# A nanobody against an ArsR/SmtB family metalloregulator

The target, an ArsR/SmtB family transcription factor from Thermodesulfobacteriaceae: MDLIRLTKVLKALSDPTRLEIVALLSFRPHCVCELVNIIGFSQPTISRHLQVLTDAGITSFEKSKFFIIYKLSPKDEFTHKILDTLLEELKKQGLYDEIISKTTPNSQFLFQSLKTNTLKEGGSA

The starting nanobody: DVQLQESGGGLVQAGGSLRLSCAASGSISSFLVMGWWRQAPGKEREFVARIFSGGSTYLADSVKGRFTISIDSAENTLALQMNRLKPEDTAVYYCFAIGSDFYWGQGTQVTVSS

Computed backbone of the complex, before any changes:
């Protein structure tokens, strides 16, 4: 990982809205529509934030019919470690619990998304 | 490619205890988050508990004080200790993990008789 890559990751996380998105995606995958509704910004604004996170290798997405579903997908070890540190700090400060209270833990949509994205269930190590 | 396998489900009387385990095919330290979801008959899947790689936990209000989530690094497993079980805890319990992707297992049945 070079300095440009490192800087891109840090810049992507240096925004309150993107921190909120990261916390929500650490709870479960969300569609863009859900994030718009929860956070309260316009869809173009939320999509721009998601593009910054994806370009930095923090999130990824899948298109499922009419929905674009985003999930955490740290691309390398540095990104994983900084997300871990960030999420622990959000939890310590009570911010994580506050953010997560804004989304629903239950969803037929979530169950279907998880089955599709984790096709390799089963089998033993 | 991550594989998760739950075990420890079964039938227990109300007030009893069960311990669920989740084995992972990859190193458990490679996950940001691990946890448990459950699905009761005829209901949507709901969140139960999660643990961050740093050790902080978050539990649903309905199980707080009764359930404990932990990681056993030596056994490379996630555990859910369920105490003072109630009939409404009856569900299929699914292990999940967040790493390079979002993964979960096939589930294990927990039945609490009154």
């Amino acid at each position: 990982m070079d300095l440009i890559r490192l800087t891109k990751v840090l810049k992507a996380l240096s925004d309150p809205t993107r921190l909120e998105i990261v916390a929500l995606l650490s709870f479960r995958p969300h569609c863009v529509c859900e994030l718009v509704n929860i956070i309260g910004f316009s869809q173009p604004t939320i999509s721009r934030h998601l593009q910054v996170l994806t370009d930095a290798g923090i999130t990824s997405f899948e298109k499922s019919k009419f929905f674009i579903i985003y999930k955490l997908s740290p691309k390398d070890e540095f990104t994983h470690k900084i997300l871990d540190t960030l999420l622990e700090e959000l939890k310590k400060q009570g911010l994580y619990d506050e953010i997560i209270s804004k989304t629903t833990p239950n969803s037929q949509f979530l169950f279907q998304s998880l089955k599709t994205n984790t096709l390799k269930e089963g089998g033993s190590a | 490619d991550v594989q998760l396998q739950e075990s420890g489900g079964g039938l227990v009387q109300a007030g009893g205890s069960l311990r669920l385990s989740c084995a992972a095919s990859g190193s458990i330290s490679s996950f940001l988050v691990m946890g448990w979801w459950r699905q009761a008959p005829g209901k949507e899947r709901e969140f139960v508990a999660r643990i961050f790689s740093g050790g902080s936990t978050y539990l649903a209000d309905s199980v707080k004080g009764r359930f404990t989530i932990s990681i056993d690094s030596a056994e490379n497993t996630l555990a859910l200790q369920m105490n003072r079980l109630k009939p409404e805890d009856t569900a299929v319990y699914y292990c999940f993990a967040i790493g390079s992707d979002f993964y979960w297992g096939q589930g294990t049945q927990v039945t609490v008789s009154s």

Residues are numbered sequentially along each chain, not by an antibody scheme. The binder's CDR1 and CDR2 lie along the target helix running through H80, D84, E88 and K91. CDR3 reaches the target's S26–P29 stretch and K71, while the framework meets target F27, P105 and F111.

All structures and binding outcomes here are computed, not measured. Each candidate carries mutations in the binder and is compared with the template, the best design so far.

## CDR3 and the CDR2 turn

The first candidate combines G54S and I98V. G54 makes a backbone hydrogen bond to target E88, and I98 rests against target S26. A large loss of binding is predicted, and the model cannot place the binder reliably. Serine may strain a turn suited to glycine, or valine may leave a gap, but the pair does not separate these effects.

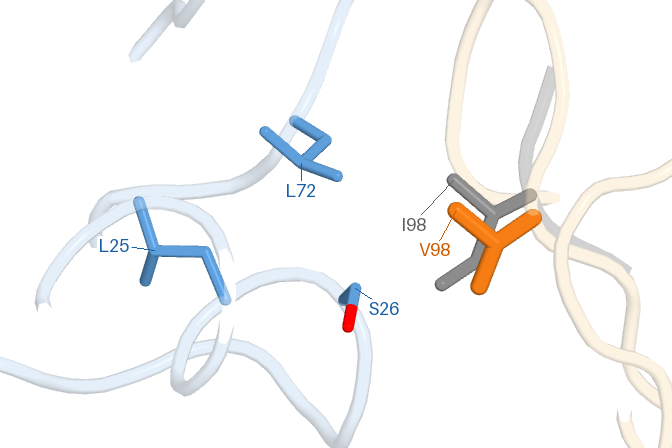
I98V near target L25, S26 and L72, with the old side chain gray, the new one orange and target residues blue. These views use one predicted model apiece and draw its polar contacts as dashes; some don't hold up in repeat predictions, and the text doesn't count them.

F102L replaces a CDR3 ring lying against target R28 and P29. Once it is made, the binder is expected to grip more loosely than the template. No dependable pose emerges. Leucine is still hydrophobic, but probably lacks the flat face that stacks well against arginine and proline.

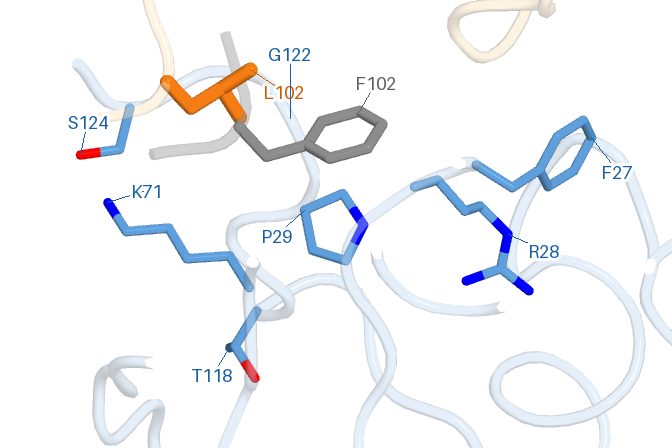
F102L beside target F27, R28, P29 and K71.

Next door, D101F replaces an aspartate that forms a salt bridge with target K71. The computed call is much weaker binding, with the binder's position uncertain. Phenylalanine cannot pair with lysine's charge, which is the likely cost.

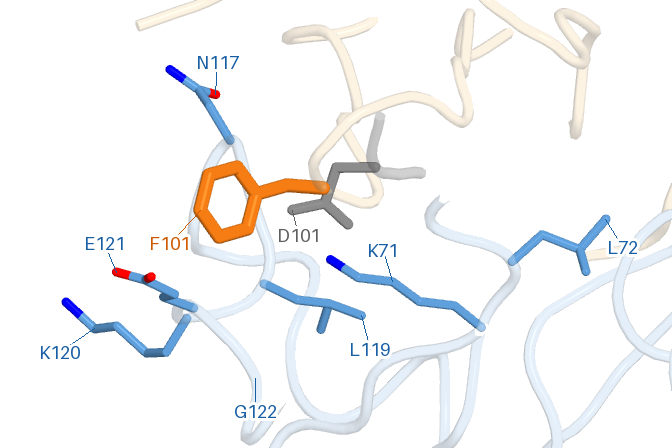
D101F with target K71, L72 and N117.

Y103H alters a CDR3 residue with no consistent target contact. It probably impairs binding, and the modelled complex is unreliable. The contacts offer no explanation, though the tyrosine might support the loop's shape.

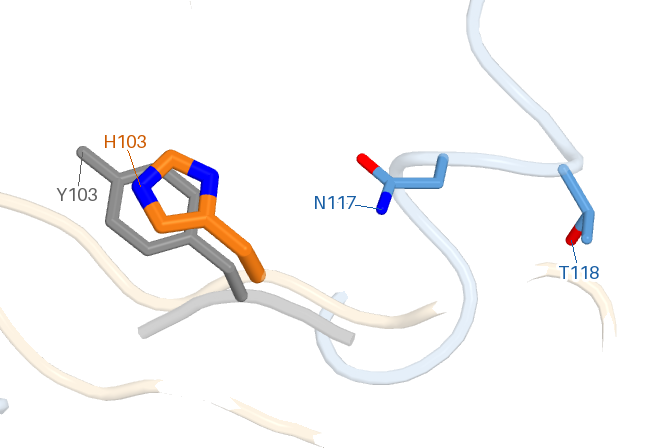
Y103H near target N117 and T118.

F52Y and Y103I come together. F52 sits against target E88, K91 and Y96, while Y103 has no regular partner. If you make both, predicted binding drops steeply and no clear pose remains. The added hydroxyl may fit poorly at 52, but losing Y103 could also contribute, as the previous candidate suggests.

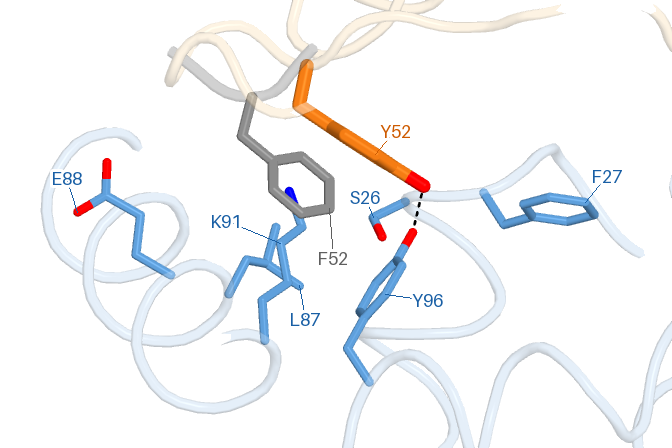
F52Y among target L87, E88, K91 and Y96.

F102W returns to the ring on target R28 and P29. Judged against the template, its modelled hold is firmer. Tryptophan keeps those partners and adds target F27 and K71. New hydrogen bonds also join the binder's F47 to the backbone of target P105, and its R50 to that of target F27. Taken with the leucine result, this suggests that the patch rewards a broad aromatic surface. F102W enters the template.

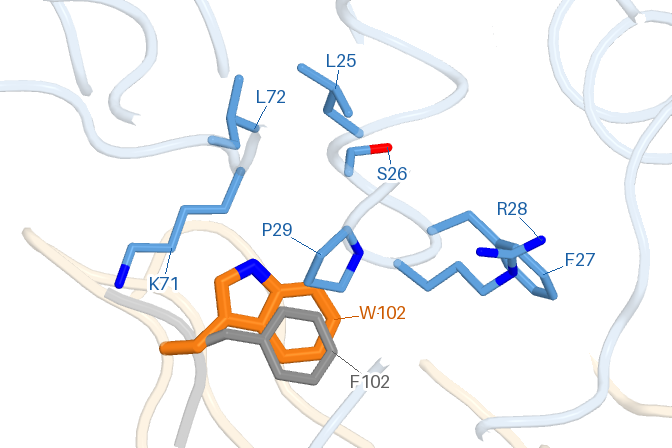
F102W with target S26, F27, R28, P29 and K71.

## CDR1 and CDR2 along the helix

The next candidate carries F31Y and S53F. F31 only grazes target H80, while S53 hydrogen-bonds to target D84. Binding is predicted to suffer greatly, and the binder finds no settled placement. Phenylalanine cannot make serine's hydrogen bond and may crowd the helix, although F31Y could share the blame.

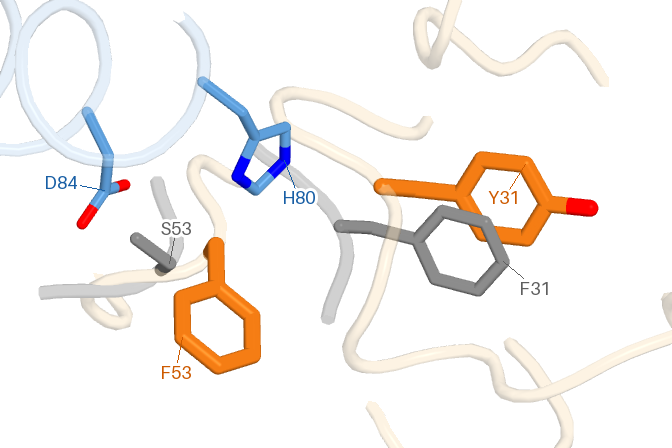
S53F and F31Y near target H80 and D84.

L32R and F52H change two hydrophobic residues. In this template, L32 nestles among target L72, H80, L83, D84 and L87, with a backbone hydrogen bond to H80. F52 covers target L87, E88, K91 and Y96. With both made, the expected grip is far looser and the pose is unresolved. Putting a charge among leucines is probably costly, and histidine offers less nonpolar surface than phenylalanine.

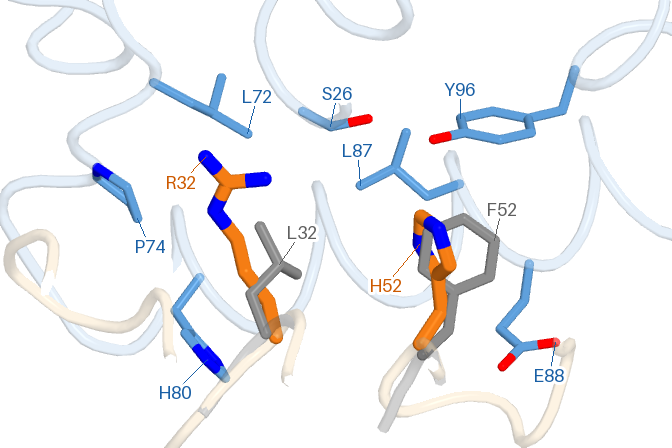
L32R and F52H, laid onto the template's pose, near target L72, H80, L87 and Y96.

L32D revisits that leucine-lined pocket, alongside S100G at a residue whose backbone hydrogen-bonds to target S73. The prediction is greatly weakened binding, without a trustworthy pose. Aspartate would put a negative charge beside target D84 and the leucines, while glycine may loosen CDR3.

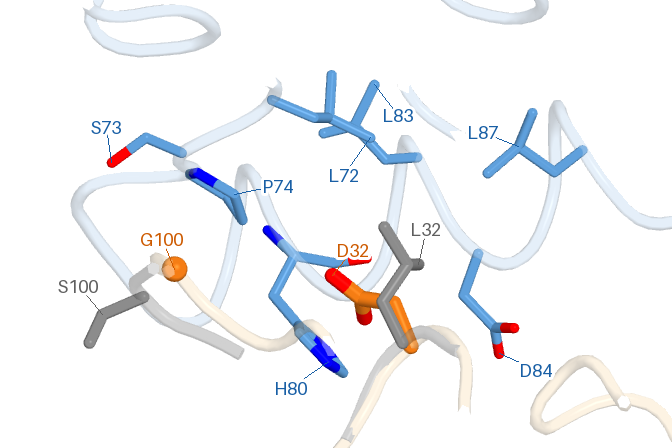
L32D and S100G, laid onto the template's pose, with target S73, H80, L83 and D84.

R50V is paired with G54R. R50 lies on target F27 and hydrogen-bonds to target Y96 and the backbone of S26 and F27. G54 has its backbone bond to target E88. The pair probably impairs binding severely, and the model gives no firm placement. Valine cannot reproduce arginine's reach or its hydrogen bonds, and arginine at 54 may disturb the turn.

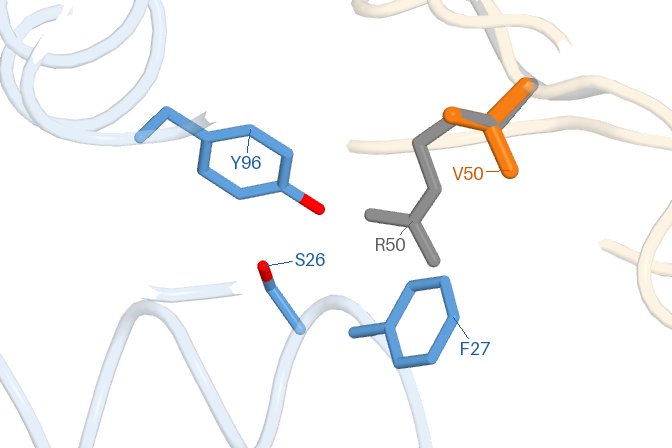
R50V, laid onto the template's pose, near target S26, F27 and Y96.

L32M accompanies S56R. L32 occupies the pocket by target H80 and L83, and S56 hydrogen-bonds to target E88 and touches K91. Make these mutations and computed binding goes up. M32 keeps target H80, L83, D84 and L87, trades L72 for P74, and loses the backbone bond. R56 gives up E88 and lies against target K91 and K92. Elsewhere, the binder's S53 gains a bond to target E88 as its G55 loses one. Flexible, nonpolar methionine plausibly suits the pocket, but neither mutation can be credited alone. Both join the template.

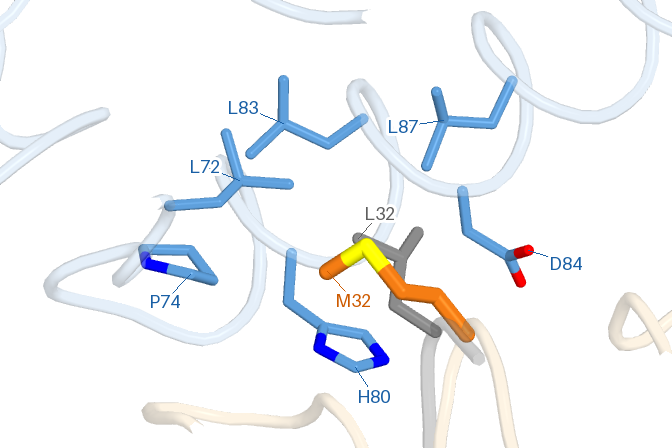
L32M among target L72, P74, H80, L83, D84 and L87.

## Around target P74 and L87

R56S restores the serine in place of the arginine lying on target K91 and K92. With it comes S100F, at a residue that now just brushes target S73 and P74. This candidate's predicted hold is firmer than the template's. F100 spreads over target P74, D76, E77 and H80. S56 touches target K91, and the binder's S53 loses its bond to E88. The ring probably covers surface that serine could not reach, though removing a positive charge beside two lysines may also help. Both mutations are kept.

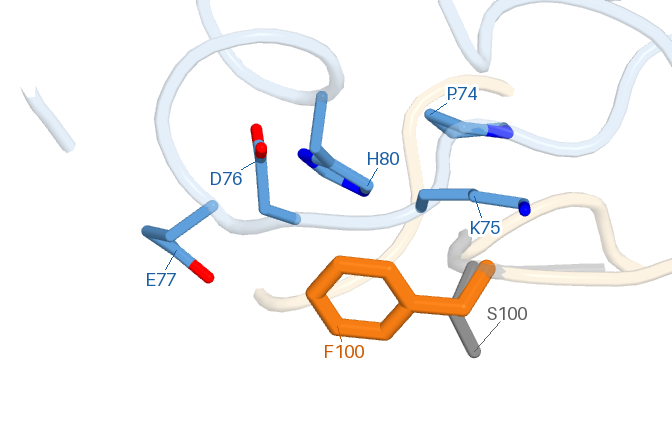
S100F with target P74, D76, E77 and H80.

G55Y and F100H follow. G55 makes only glancing contact with target E88, while F100 covers the patch from target P74 to H80. A major loss of binding is predicted, with no convincing pose. Histidine is smaller and more polar than phenylalanine, and tyrosine may distort the CDR2 turn. Either could be responsible.

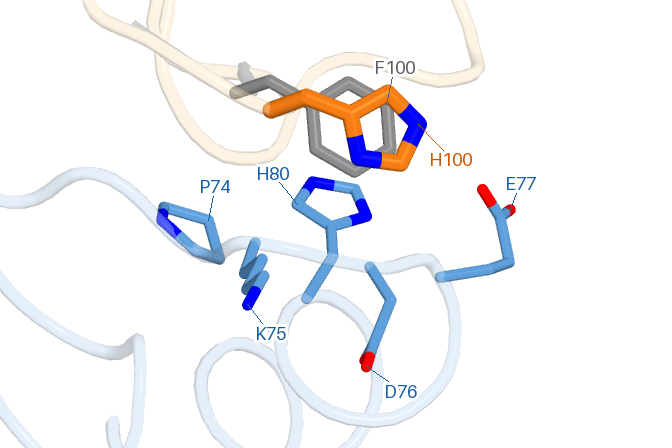
F100H beside target P74, D76, E77 and H80.

V33Q changes a CDR1 residue that scarcely reaches target L87. Once it is made, the binder is expected to grip more tightly than the template. Q33 lightly touches target S26, L87 and Y96. The binder's F52 regains packing against target E88, while its R45 and R50 lose packing against target L114 and Y96, respectively. The longer side chain may fill spare room, but these faint contacts do not clearly explain the gain. V33Q is carried forward.

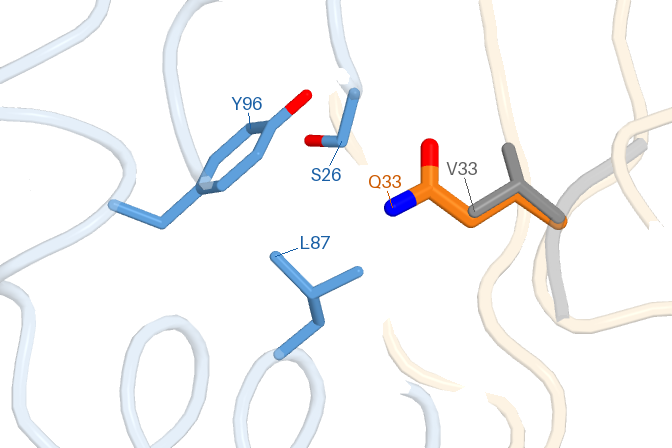
V33Q near target S26, L87 and Y96.

## The helix face and the flanking CDR3 contacts

S53T and G54Y alter neighbors that hydrogen-bond to target D84 and E88, respectively. The computed verdict is far weaker binding, and the pose is indeterminate. Threonine retains a hydroxyl, but its branch, the bulky tyrosine, or both may be hard to accommodate in this turn.

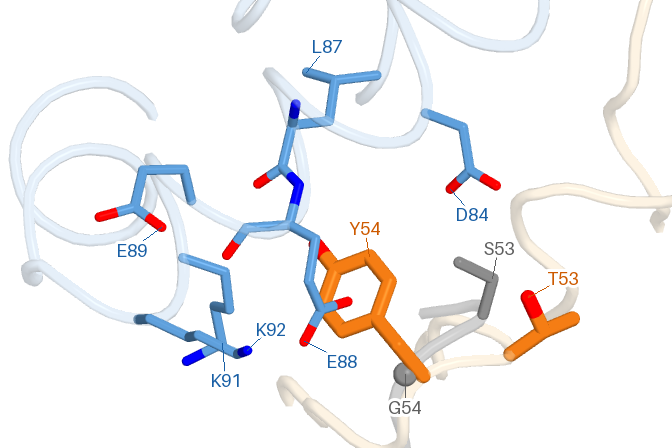
G54Y and S53T, laid onto the template's pose, near target D84, L87, E88 and K91.

M32V comes with F100E. M32 contacts target P74, H80, L83 and D84, and F100 contacts target P74, D76, E77 and H80. Together they probably impair binding greatly. V32 reaches only H80, through packing and a backbone hydrogen bond, and E100 makes just a backbone bond to target S73. Valine seems too short for the pocket, while glutamate removes the ring and brings negative charge near acidic D76 and E77.

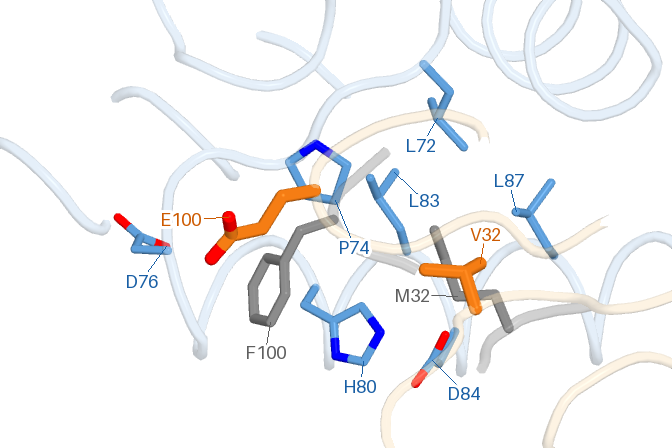
M32V and F100E with target P74, D76, H80, L83 and D84.

G54F and D101E test the backbone bond to target E88 and the salt bridge to target K71. With both in place, predicted binding goes down. E101 preserves the salt bridge, and F54 lies against target L87, E88 and K91 but loses the backbone bond. The binder also loses R50's bond to target Y96, F52's packing on target L87 and E46's contact with target N106. A ring can therefore fit at 54 in the model, though perhaps at its neighbors' expense. The longer acid may contribute too.

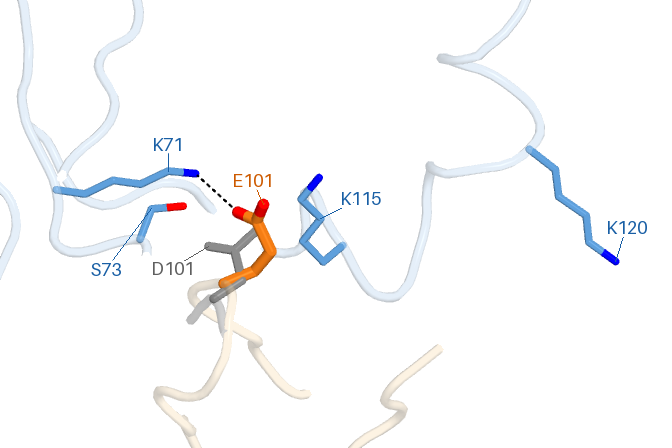
D101E near target K71 and S73.

S53V and S56P replace serines that hydrogen-bond to target D84 and E88, with S56 also touching target K91. Against the template, the modelled hold is far looser, and no reliable pose is found. Neither new side chain can donate a hydrogen bond, and proline also restricts the backbone, so either could unseat CDR2.

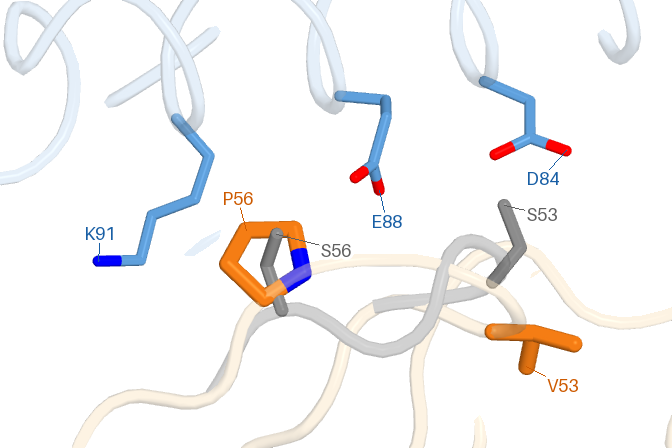
S56P and S53V, laid onto the template's pose, with target D84, E88 and K91.

## The whole interface

The best design carries L32M, V33Q, S100F and F102W, with position 56 back at serine. It is predicted to bind far better than the start, with a confidently modelled interface.

Its sequence: DVQLQESGGGLVQAGGSLRLSCAASGSISSFMQMGWWRQAPGKEREFVARIFSGGSTYLADSVKGRFTISIDSAENTLALQMNRLKPEDTAVYYCFAIGFDWYWGQGTQVTVSS

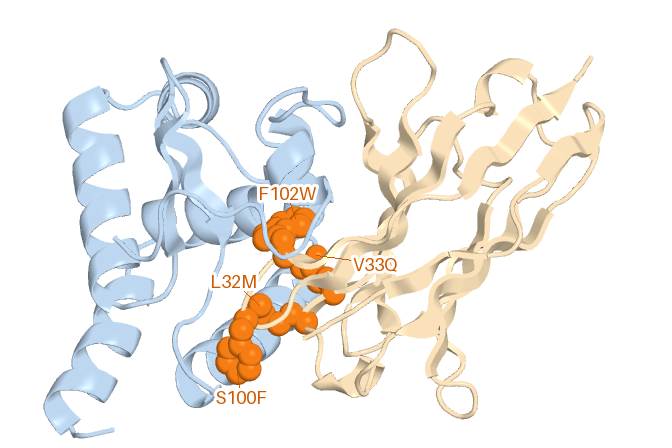
The final complex, with the target pale blue, the binder pale orange and side chains that differ from the start as orange spheres.

The predictions favor a broad aromatic at binder position 102, over target F27, R28 and P29, and an acid at 101 facing target K71. They also favor glutamine over valine at 33 and keeping Y103, for less obvious reasons.

Evidence from paired mutations is less certain. It points to a long nonpolar side chain at 32, by target H80 and L83, and phenylalanine at 100, over target P74. In CDR2, it supports keeping R50 against target S26, F27 and Y96, F52 against L87 and K91, and the small residues at 53–56 along D84 and E88. The binder's W37, R45 and F47 complete the modelled interface around target F27, P105 and F111, but are untested.

The predictions argue against shrinking the ring at 102 or removing the charge at 101. More tentatively, they discourage charged or short residues at 32, an acid at 100, and bulk or rigidity in the turn at 53–55 or proline at 56.